User: A glutamate sits on a strand of this target, its charge flanked by leucine and tyrosine side chains. The target is a UBC core domain-containing protein from Microsporidia, and the binder is a three-helix minibinder of 67 residues.

Target sequence: MAKRSLSIPALNRLKAEEKNLVSDAPECGFLAEPQLQSEGLKDYSTWDIYINGSEGSLYEGTVLHAAIEFSSDYPITPPKMRFVSKMFHPNIYSDGKVCISTLHVADDDPSAYESPDEKWTPVHGIRTIVLGVISILNEPNIVSPANVDASKMFKDDYEKYCNTVTALARKESLKRVEKK

Starting binder: SKMTKEEFKQNDLILPVYSAAHQVKAIGFDMRDVLYELLEKYGQKVTDEEFERLDTMARHLLDELNQ

The predicted pose of the binder on its target:
Amino acid sequence: MAKRSLSIPALNRLKAEEKNLVSDAPECGFLAEPQLQSEGLKDYSTWDIYINGSEGSLYEGTVLHAAIEFSSDYPITPPKMRFVSKMFHPNIYSDGKVCISTLHVADDDPSAYESPDEKWTPVHGIRTIVLGVISILNEPNIVSPANVDASKMFKDDYEKYCNTVTALARKESLKRVEKK
Amino acid sequence: SKMTKEEFKQNDLILPVYSAAHQVKAIGFDMRDVLYELLEKYGQKVTDEEFERLDTMARHLLDELNQ
Repeated sequence: MAKRSLSIPALNRLKAEEKNLVSDAPECGFLAEPQLQSEGLKDYSTWDIYINGSEGSLYEGTVLHAAIEFSSDYPITPPKMRFVSKMFHPNIYSDGKVCISTLHVADDDPSAYESPDEKWTPVHGIRTIVLGVISILNEPNIVSPANVDASKMFKDDYEKYCNTVTALARKESLKRVEKK
Repeated sequence: SKMTKEEFKQNDLILPVYSAAHQVKAIGFDMRDVLYELLEKYGQKVTDEEFERLDTMARHLLDELNQ
């Protein structure tokens, strides 16, 4: 199936986001890069995201890998975010799809009336999306889980949840070559 | 146990290494060129010795990605 080209406004917005993100990363705990096409041209429609696990979190010392795919009319509609690293987390589907409120349009969520969570608006971008994902990695939303097994384990046996998550994150992360 | 400041700083340098390895896997560019460009883009100043270690790490990651 053919991938739709970004609109000119979407492309210009993403180029501006790239410029702003360069000043923030990697000290902000993540790095975001457009994927490269053959011959090295940037494909702004799909980005790689690398997240350094936060100090003190279950993910400390690991690097997580995700991708974000942008719609042709971004930022009018939200992008889709998917972890390439295998994840065990209440708000991440088993295939890696990230399920957070800011990636949902307000009209499509029948629970929006009862939820305080912010839905997608065009003010959001790569930085706010990734910072939101980093936040839920540390503080899962168990009210409307994407992964019921992870949510149940989080609620019912937190020690087992922590052991499962840390073991998986270390397996999916690279070991540094210089480790003695 | 808790990471030291130096260990945390080294972890921040791992993100360009991760990106470089994935880019080389995807398009086949020279590892040192890709790594150098990423470090320069993000203002990461490294000694020659540090660069060699980062290059070695990126090549190790690429080997694992190719499995």

How do they meet?

Expert: Every structure and outcome discussed here is computed, with nothing measured. That glutamate is the target's Glu33, which meets Leu38, Lys41 and Tyr42 of the binder's second helix. The first helix lies across target Leu31, Tyr50 and Val63, while the third reaches target Leu174 and Val177.

User: What happens on changing the binder's glutamate 64 to leucine?

Expert: It is predicted to impair binding severely. Glu64, in the third helix, rests against target Leu174. Leucine might seem a natural partner there, but the variant cannot be placed reliably, and that contact does not explain why.

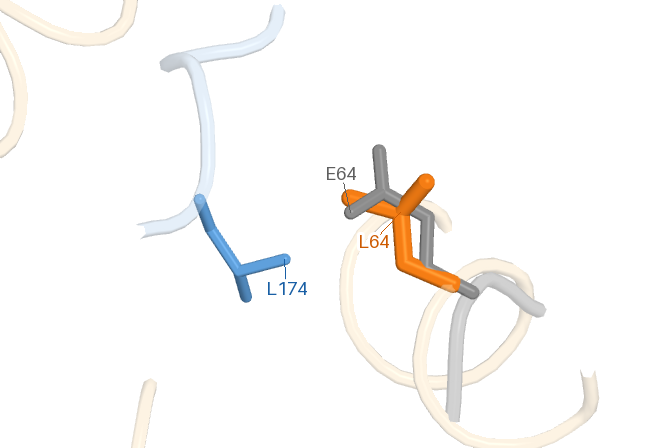
Glutamate 64 to leucine, overlaid on the earlier pose near target Leu174, with the old side chain gray, the new one orange and the target blue. In every panel, a dashed line is a polar contact in that particular model; a bond that most other predictions lack is treated as absent in the text.

User: And histidine 22 to asparagine with methionine 57 to lysine?

Expert: The pair brings a large predicted loss. The binder's His22 lies against target Tyr50 and His65, and its Met57 against target Val177. No dependable complex emerges afterward. Losing the ring or putting charge beside valine could each be responsible.

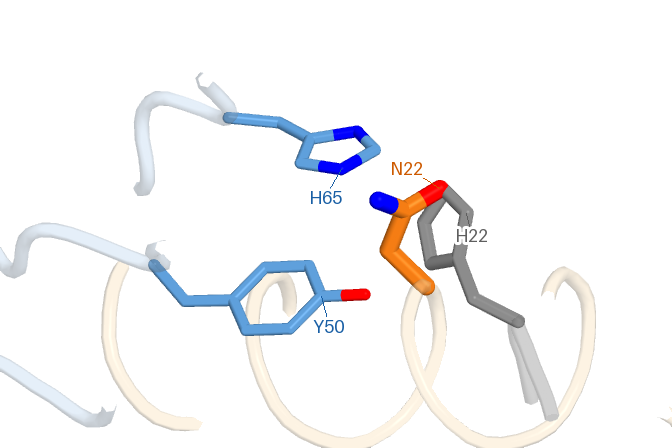
Histidine 22 to asparagine, overlaid on the earlier pose beside target Tyr50 and His65.

User: What about tyrosine 42 to leucine?

Expert: The calculation strongly disfavors it. Tyr42 covers target Val22, Pro26 and Leu31 while hydrogen bonding to Glu33. Leucine stays hydrophobic but lacks the reach and the hydroxyl, which may be why the binder's position becomes uncertain.

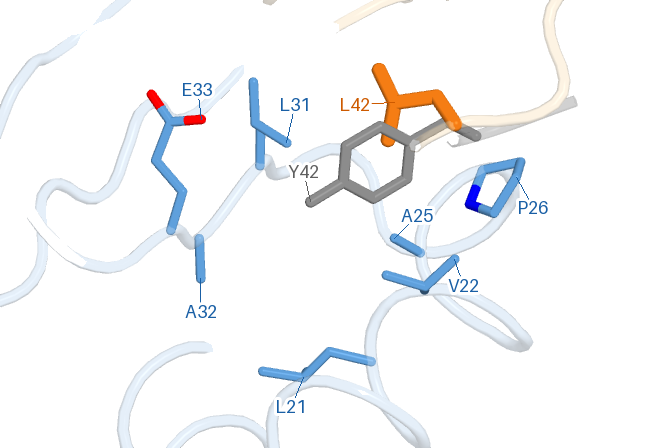
Tyrosine 42 to leucine, near target Val22, Pro26, Leu31 and Glu33.

User: How about phenylalanine 8 to arginine, proline 16 to isoleucine and leucine 38 to histidine?

Expert: Together they are predicted to boost binding greatly, and all carry forward in the best design so far. His38 hydrogen bonds to target Glu33, where leucine only leaned against it. Ile16 has less contact with target Leu31 than proline had, but may steady the first helix by restoring a backbone hydrogen bond donor. Position 8 has no lasting target contact either way. Binder Ser19 also gains a hydrogen bond to Glu33, while binder Lys41 loses its salt bridge to target Glu18. No single substitution can take the credit.

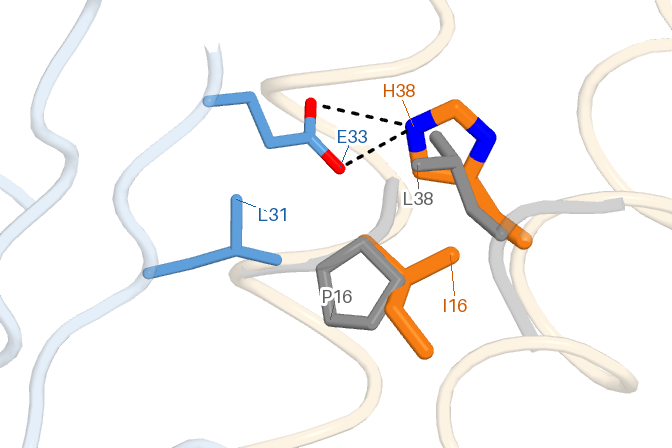
Leucine 38 to histidine and proline 16 to isoleucine, with target Leu31 and Glu33.

User: From that design, what does methionine 3 to asparagine do?

Expert: Predicted binding is essentially unchanged, so methionine stays. This loop position loses its backbone hydrogen bond to target Glu55, while binder Ile14 regains contact with target Val63. The bond seems dispensable, or compensated.

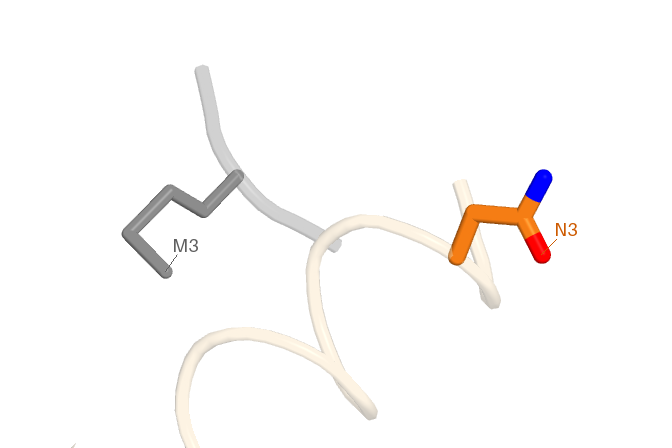
Methionine 3 to asparagine, with the old binder overlaid on the new pose.

User: And isoleucine 16 to lysine, phenylalanine 29 to arginine and glutamate 64 to methionine?

Expert: This variant is predicted to diminish binding sharply. Beforehand, Ile16 grazes target Leu31, Phe29 rests on target Glu39 and Gly40, and Glu64 lies against target Arg176. Afterward there is no trustworthy arrangement. Replacing Glu64 is again a suspect, though the added positive charges may contribute.

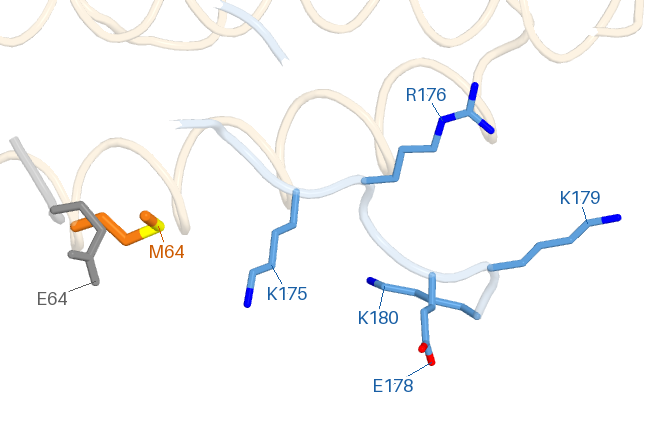
Glutamate 64 to methionine, near target Lys175, Arg176 and Lys179.

User: What of leucine 15 to histidine with tyrosine 42 to histidine?

Expert: They are predicted to be very harmful. Leu15, on the first helix, nestles among target Phe30, Leu31, Tyr50, Asn52 and Val63. A polar ring probably suits that largely hydrophobic patch poorly, but Tyr42 goes too, so the uncertain docking cannot be pinned on either.

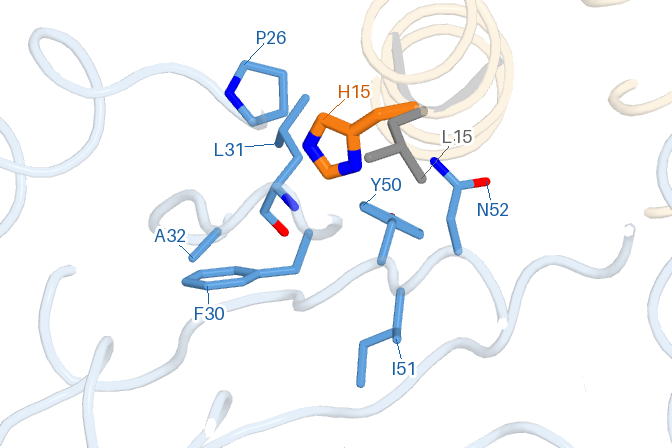
Leucine 15 to histidine, overlaid on the earlier pose among target Phe30, Leu31, Tyr50 and Asn52.

User: How do serine 1 to aspartate, isoleucine 27 to asparagine and leucine 61 to lysine fare?

Expert: The predicted loss is large. Asp1 loses serine's hydrogen bond to target Glu55, plausibly through charge repulsion. Asn27 only skims target Leu36, where isoleucine sat snugly, and Lys61 gives up a faint contact with target Val177.

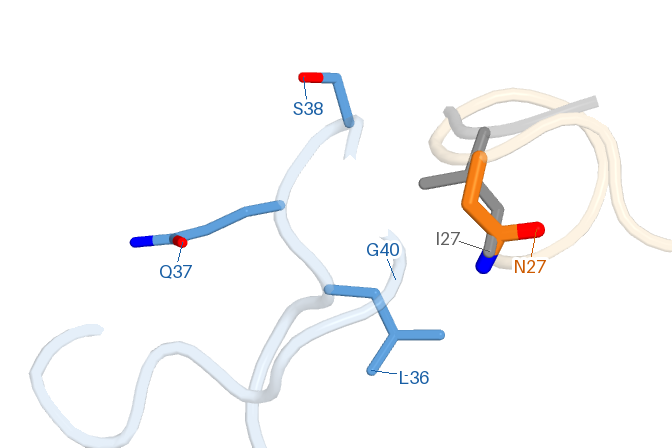
Isoleucine 27 to asparagine, beside target Leu36, Gln37 and Ser38.

User: And phenylalanine 29 to glutamate with leucine 61 to isoleucine?

Expert: This pair is heavily disfavored by the calculation. Neither new residue keeps a steady target contact, and binder Gln23 and His38 lose their hydrogen bonds to target Glu33. Glutamate may be unwelcome near target Glu39, where the phenyl ring lay.

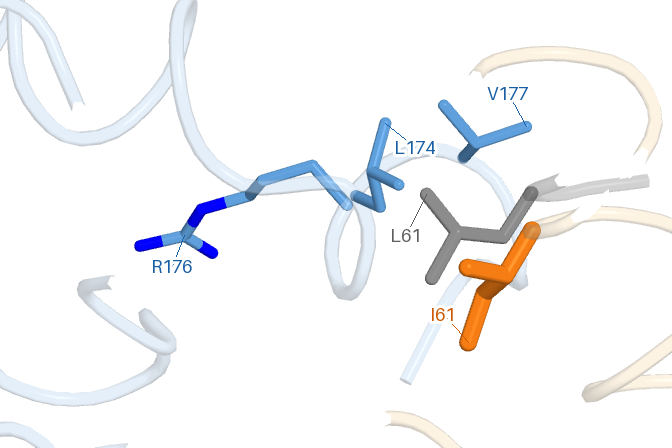
Leucine 61 to isoleucine, near target Leu174, Arg176 and Val177.

User: What about methionine 3 to valine, asparagine 11 to tyrosine and tyrosine 42 to asparagine?

Expert: They are predicted to impair binding greatly. The backbones of Met3 and Asn11 had bonded to target Glu55 and Asn52, respectively, and the variant has no reliable placement. Removing Tyr42 could suffice, given the result with leucine there.

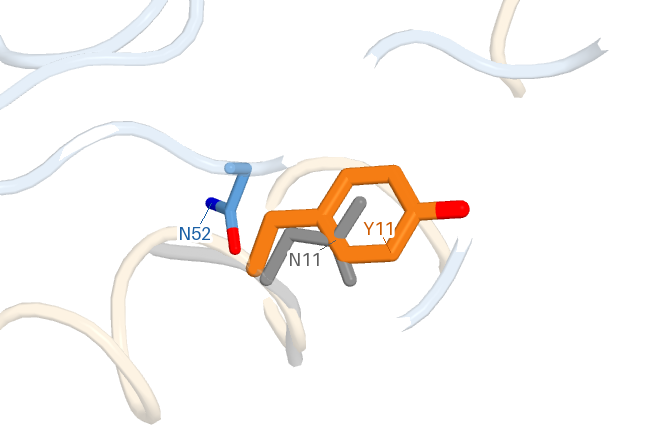
Asparagine 11 to tyrosine, overlaid on the earlier pose beside target Asn52.

User: And isoleucine 27 to threonine with histidine 60 to alanine?

Expert: That is a predicted gain, and both join the best design so far. Threonine, branched like isoleucine, keeps the contact with target Leu36 that weakened with asparagine. Position 60 trades glancing contacts with target Val177 and Lys180 for one with Leu174, and binder Ile14 meets target Val63 again. These small shifts do not clearly explain the gain.

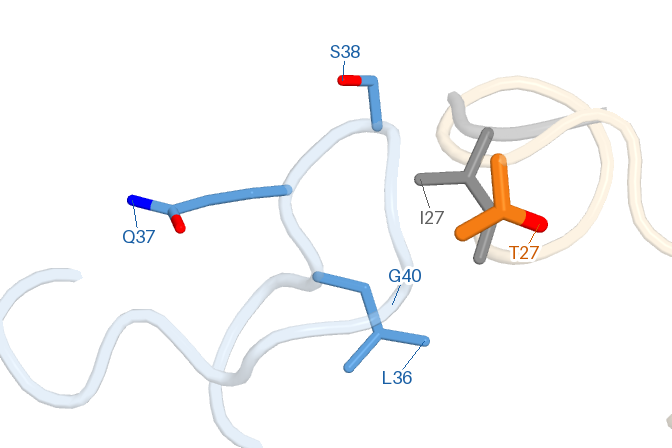
Isoleucine 27 to threonine, beside target Leu36, Gln37 and Ser38.

User: What does phenylalanine 29 to isoleucine do?

Expert: It is predicted to be harmless, but is not kept. The binder's loop loses contact with target Gly40, suggesting that the ring contributes little there.

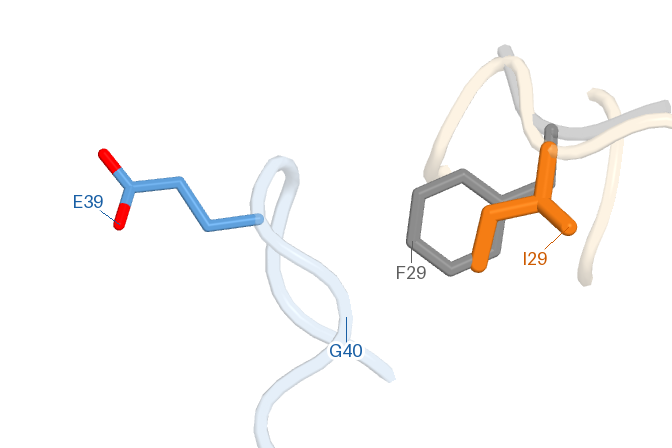
Phenylalanine 29 to isoleucine, near target Glu39 and Gly40.

User: How about isoleucine 16 to tryptophan, tyrosine 18 to histidine and threonine 27 to valine?

Expert: A steep predicted loss follows, with no credible complex. Tyr18 lies against target Tyr50, Val63 and Leu174 and hydrogen bonds to the Leu174 backbone. Histidine may fall short of that bond, or tryptophan may crowd target Leu31. Valine beside target Leu36 looks milder, but is not isolated.

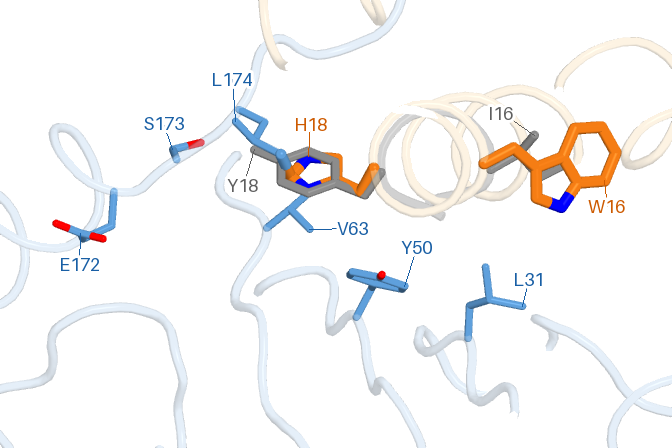
Tyrosine 18 to histidine and isoleucine 16 to tryptophan, with target Leu31, Tyr50, Val63 and Leu174.

User: And aspartate 12 to phenylalanine?

Expert: It is predicted to improve binding, giving a new best design so far. On the first helix, Asp12 meets only target Pro26, whereas Phe12 spreads over Ala25, Pro26 and Leu31. An aromatic ring probably suits this nonpolar surface better than a carboxylate, which is costly to pull from water.

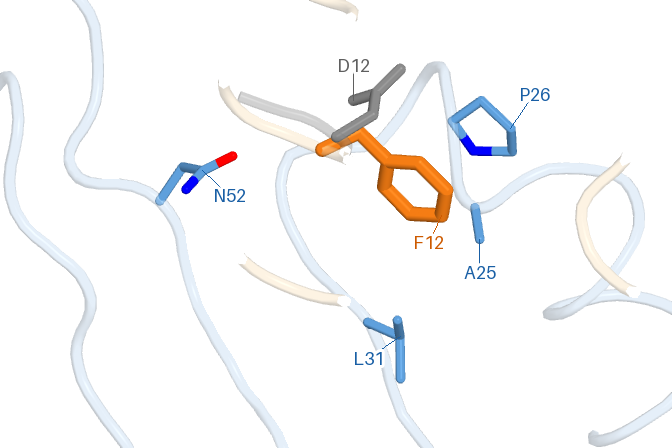
Aspartate 12 to phenylalanine, beside target Ala25, Pro26 and Leu31.

User: What of methionine 3 to glutamate, isoleucine 16 to tyrosine and alanine 26 to tyrosine?

Expert: These are predicted to diminish binding substantially. Glu3 loses the backbone bond to target Glu55 and brings a like charge close to it, a plausible cause. Tyr16 does settle against target Leu31, but Tyr26 merely brushes target Ser38, and binder Asn11 loses its hydrogen bond to target Arg176.

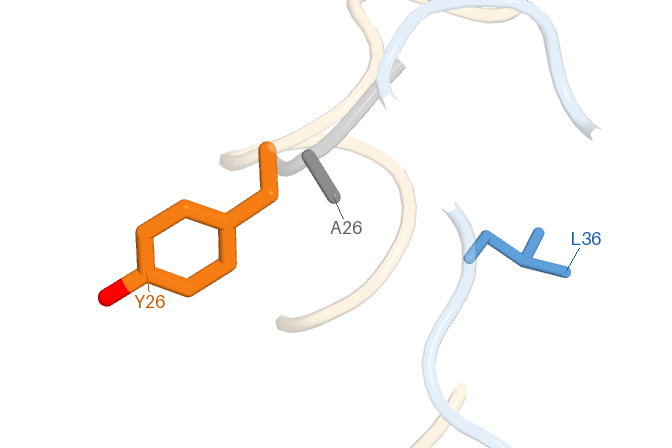
Alanine 26 to tyrosine, near target Leu36.

User: And isoleucine 14 to leucine, lysine 41 to arginine and threonine 56 to alanine?

Expert: The calculation is indifferent, and none is retained. Arg41 preserves lysine's salt bridge to target Glu33, along with its closeness to the positive target Lys42. Position 14 shifts from target Arg176 to Val63, and position 56 lets go of target Val177.

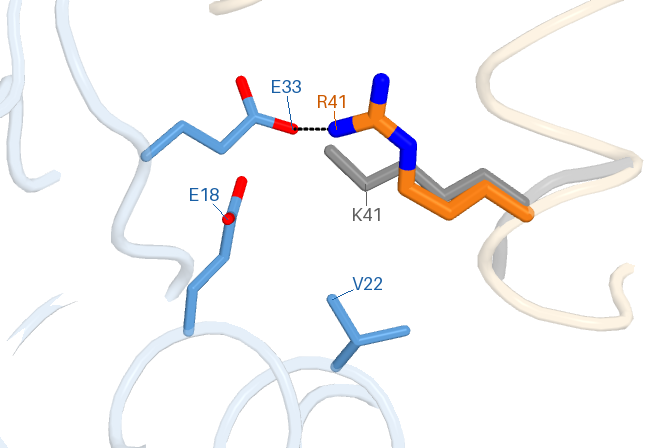
Lysine 41 to arginine, with target Glu18, Val22 and Glu33.

User: What about asparagine 11 to alanine?

Expert: It is predicted to be neutral, so asparagine remains. Alanine loses the hydrogen bond to target Arg176 but keeps the backbone bond to target Asn52, suggesting that the amide side chain is optional.

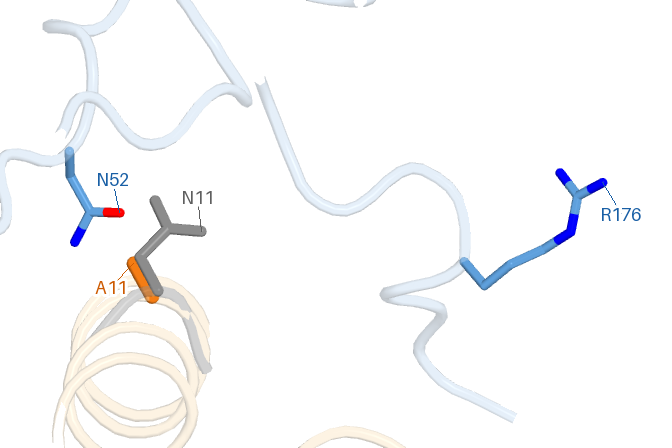
Asparagine 11 to alanine, with target Asn52 and Arg176.

User: And isoleucine 14 to lysine with lysine 41 to tyrosine?

Expert: Predicted binding stays about level, and neither is adopted. Lys14 meets target Val63 instead of Arg176. Tyr41 still touches target Val22, shedding both the salt bridge to target Glu33 and the like charge near target Lys42, effects that may cancel.

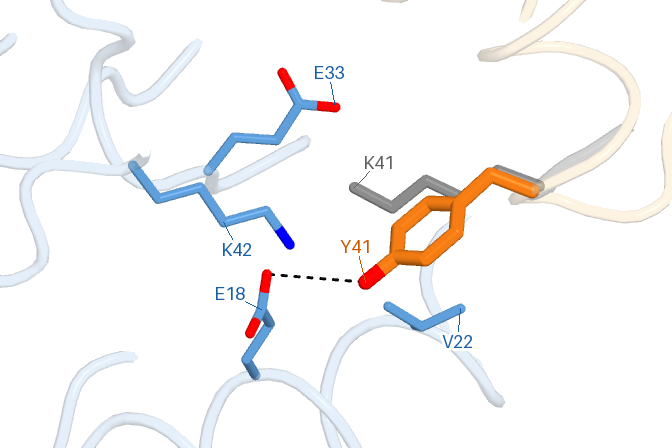
Lysine 41 to tyrosine, with target Glu18, Val22, Glu33 and Lys42.

User: Which design ranks highest overall, and what does this target want?

Expert: The calculation strongly favors the design with Arg8, Phe12, Ile16, Thr27, His38 and Ala60 over the start, and its interface is confidently modelled.

Its sequence: SKMTKEERKQNFLILIVYSAAHQVKATGFDMRDVLYEHLEKYGQKVTDEEFERLDTMARALLDELNQ

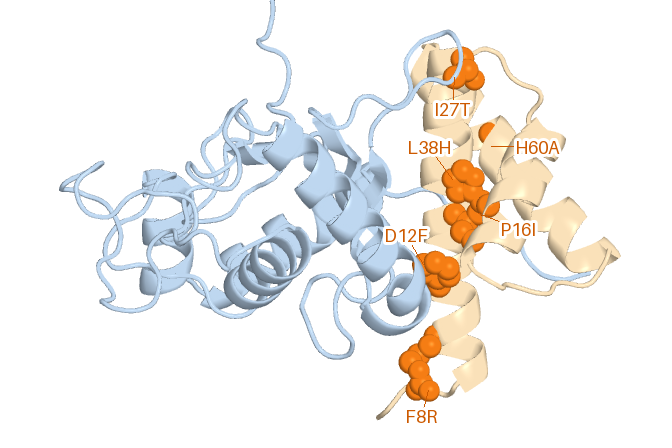
The whole complex, with the target pale blue, the binder pale orange and side chains that differ from the start as orange spheres.

The predictions favor hydrophobic cover around target Pro26, Leu31, Tyr50 and Val63, supplied by binder Phe12, Leu15, Tyr18 and Tyr42, with His22 alongside. They also favor polar partners for target Glu33, here binder Ser19, Gln23, His38 and Tyr42. Single substitutions support Phe12, Tyr42 and, for unclear reasons, Glu64. The rest, including a branched residue at binder position 27 against target Leu36, is inferred from contacts and combined changes.

Binder positions 3, 11, 14, 29, 41 and 56 tolerate some substitutions. The predictions argue against shortening either interface tyrosine, making position 15 polar, or placing acidic side chains near target Glu39 and Glu55.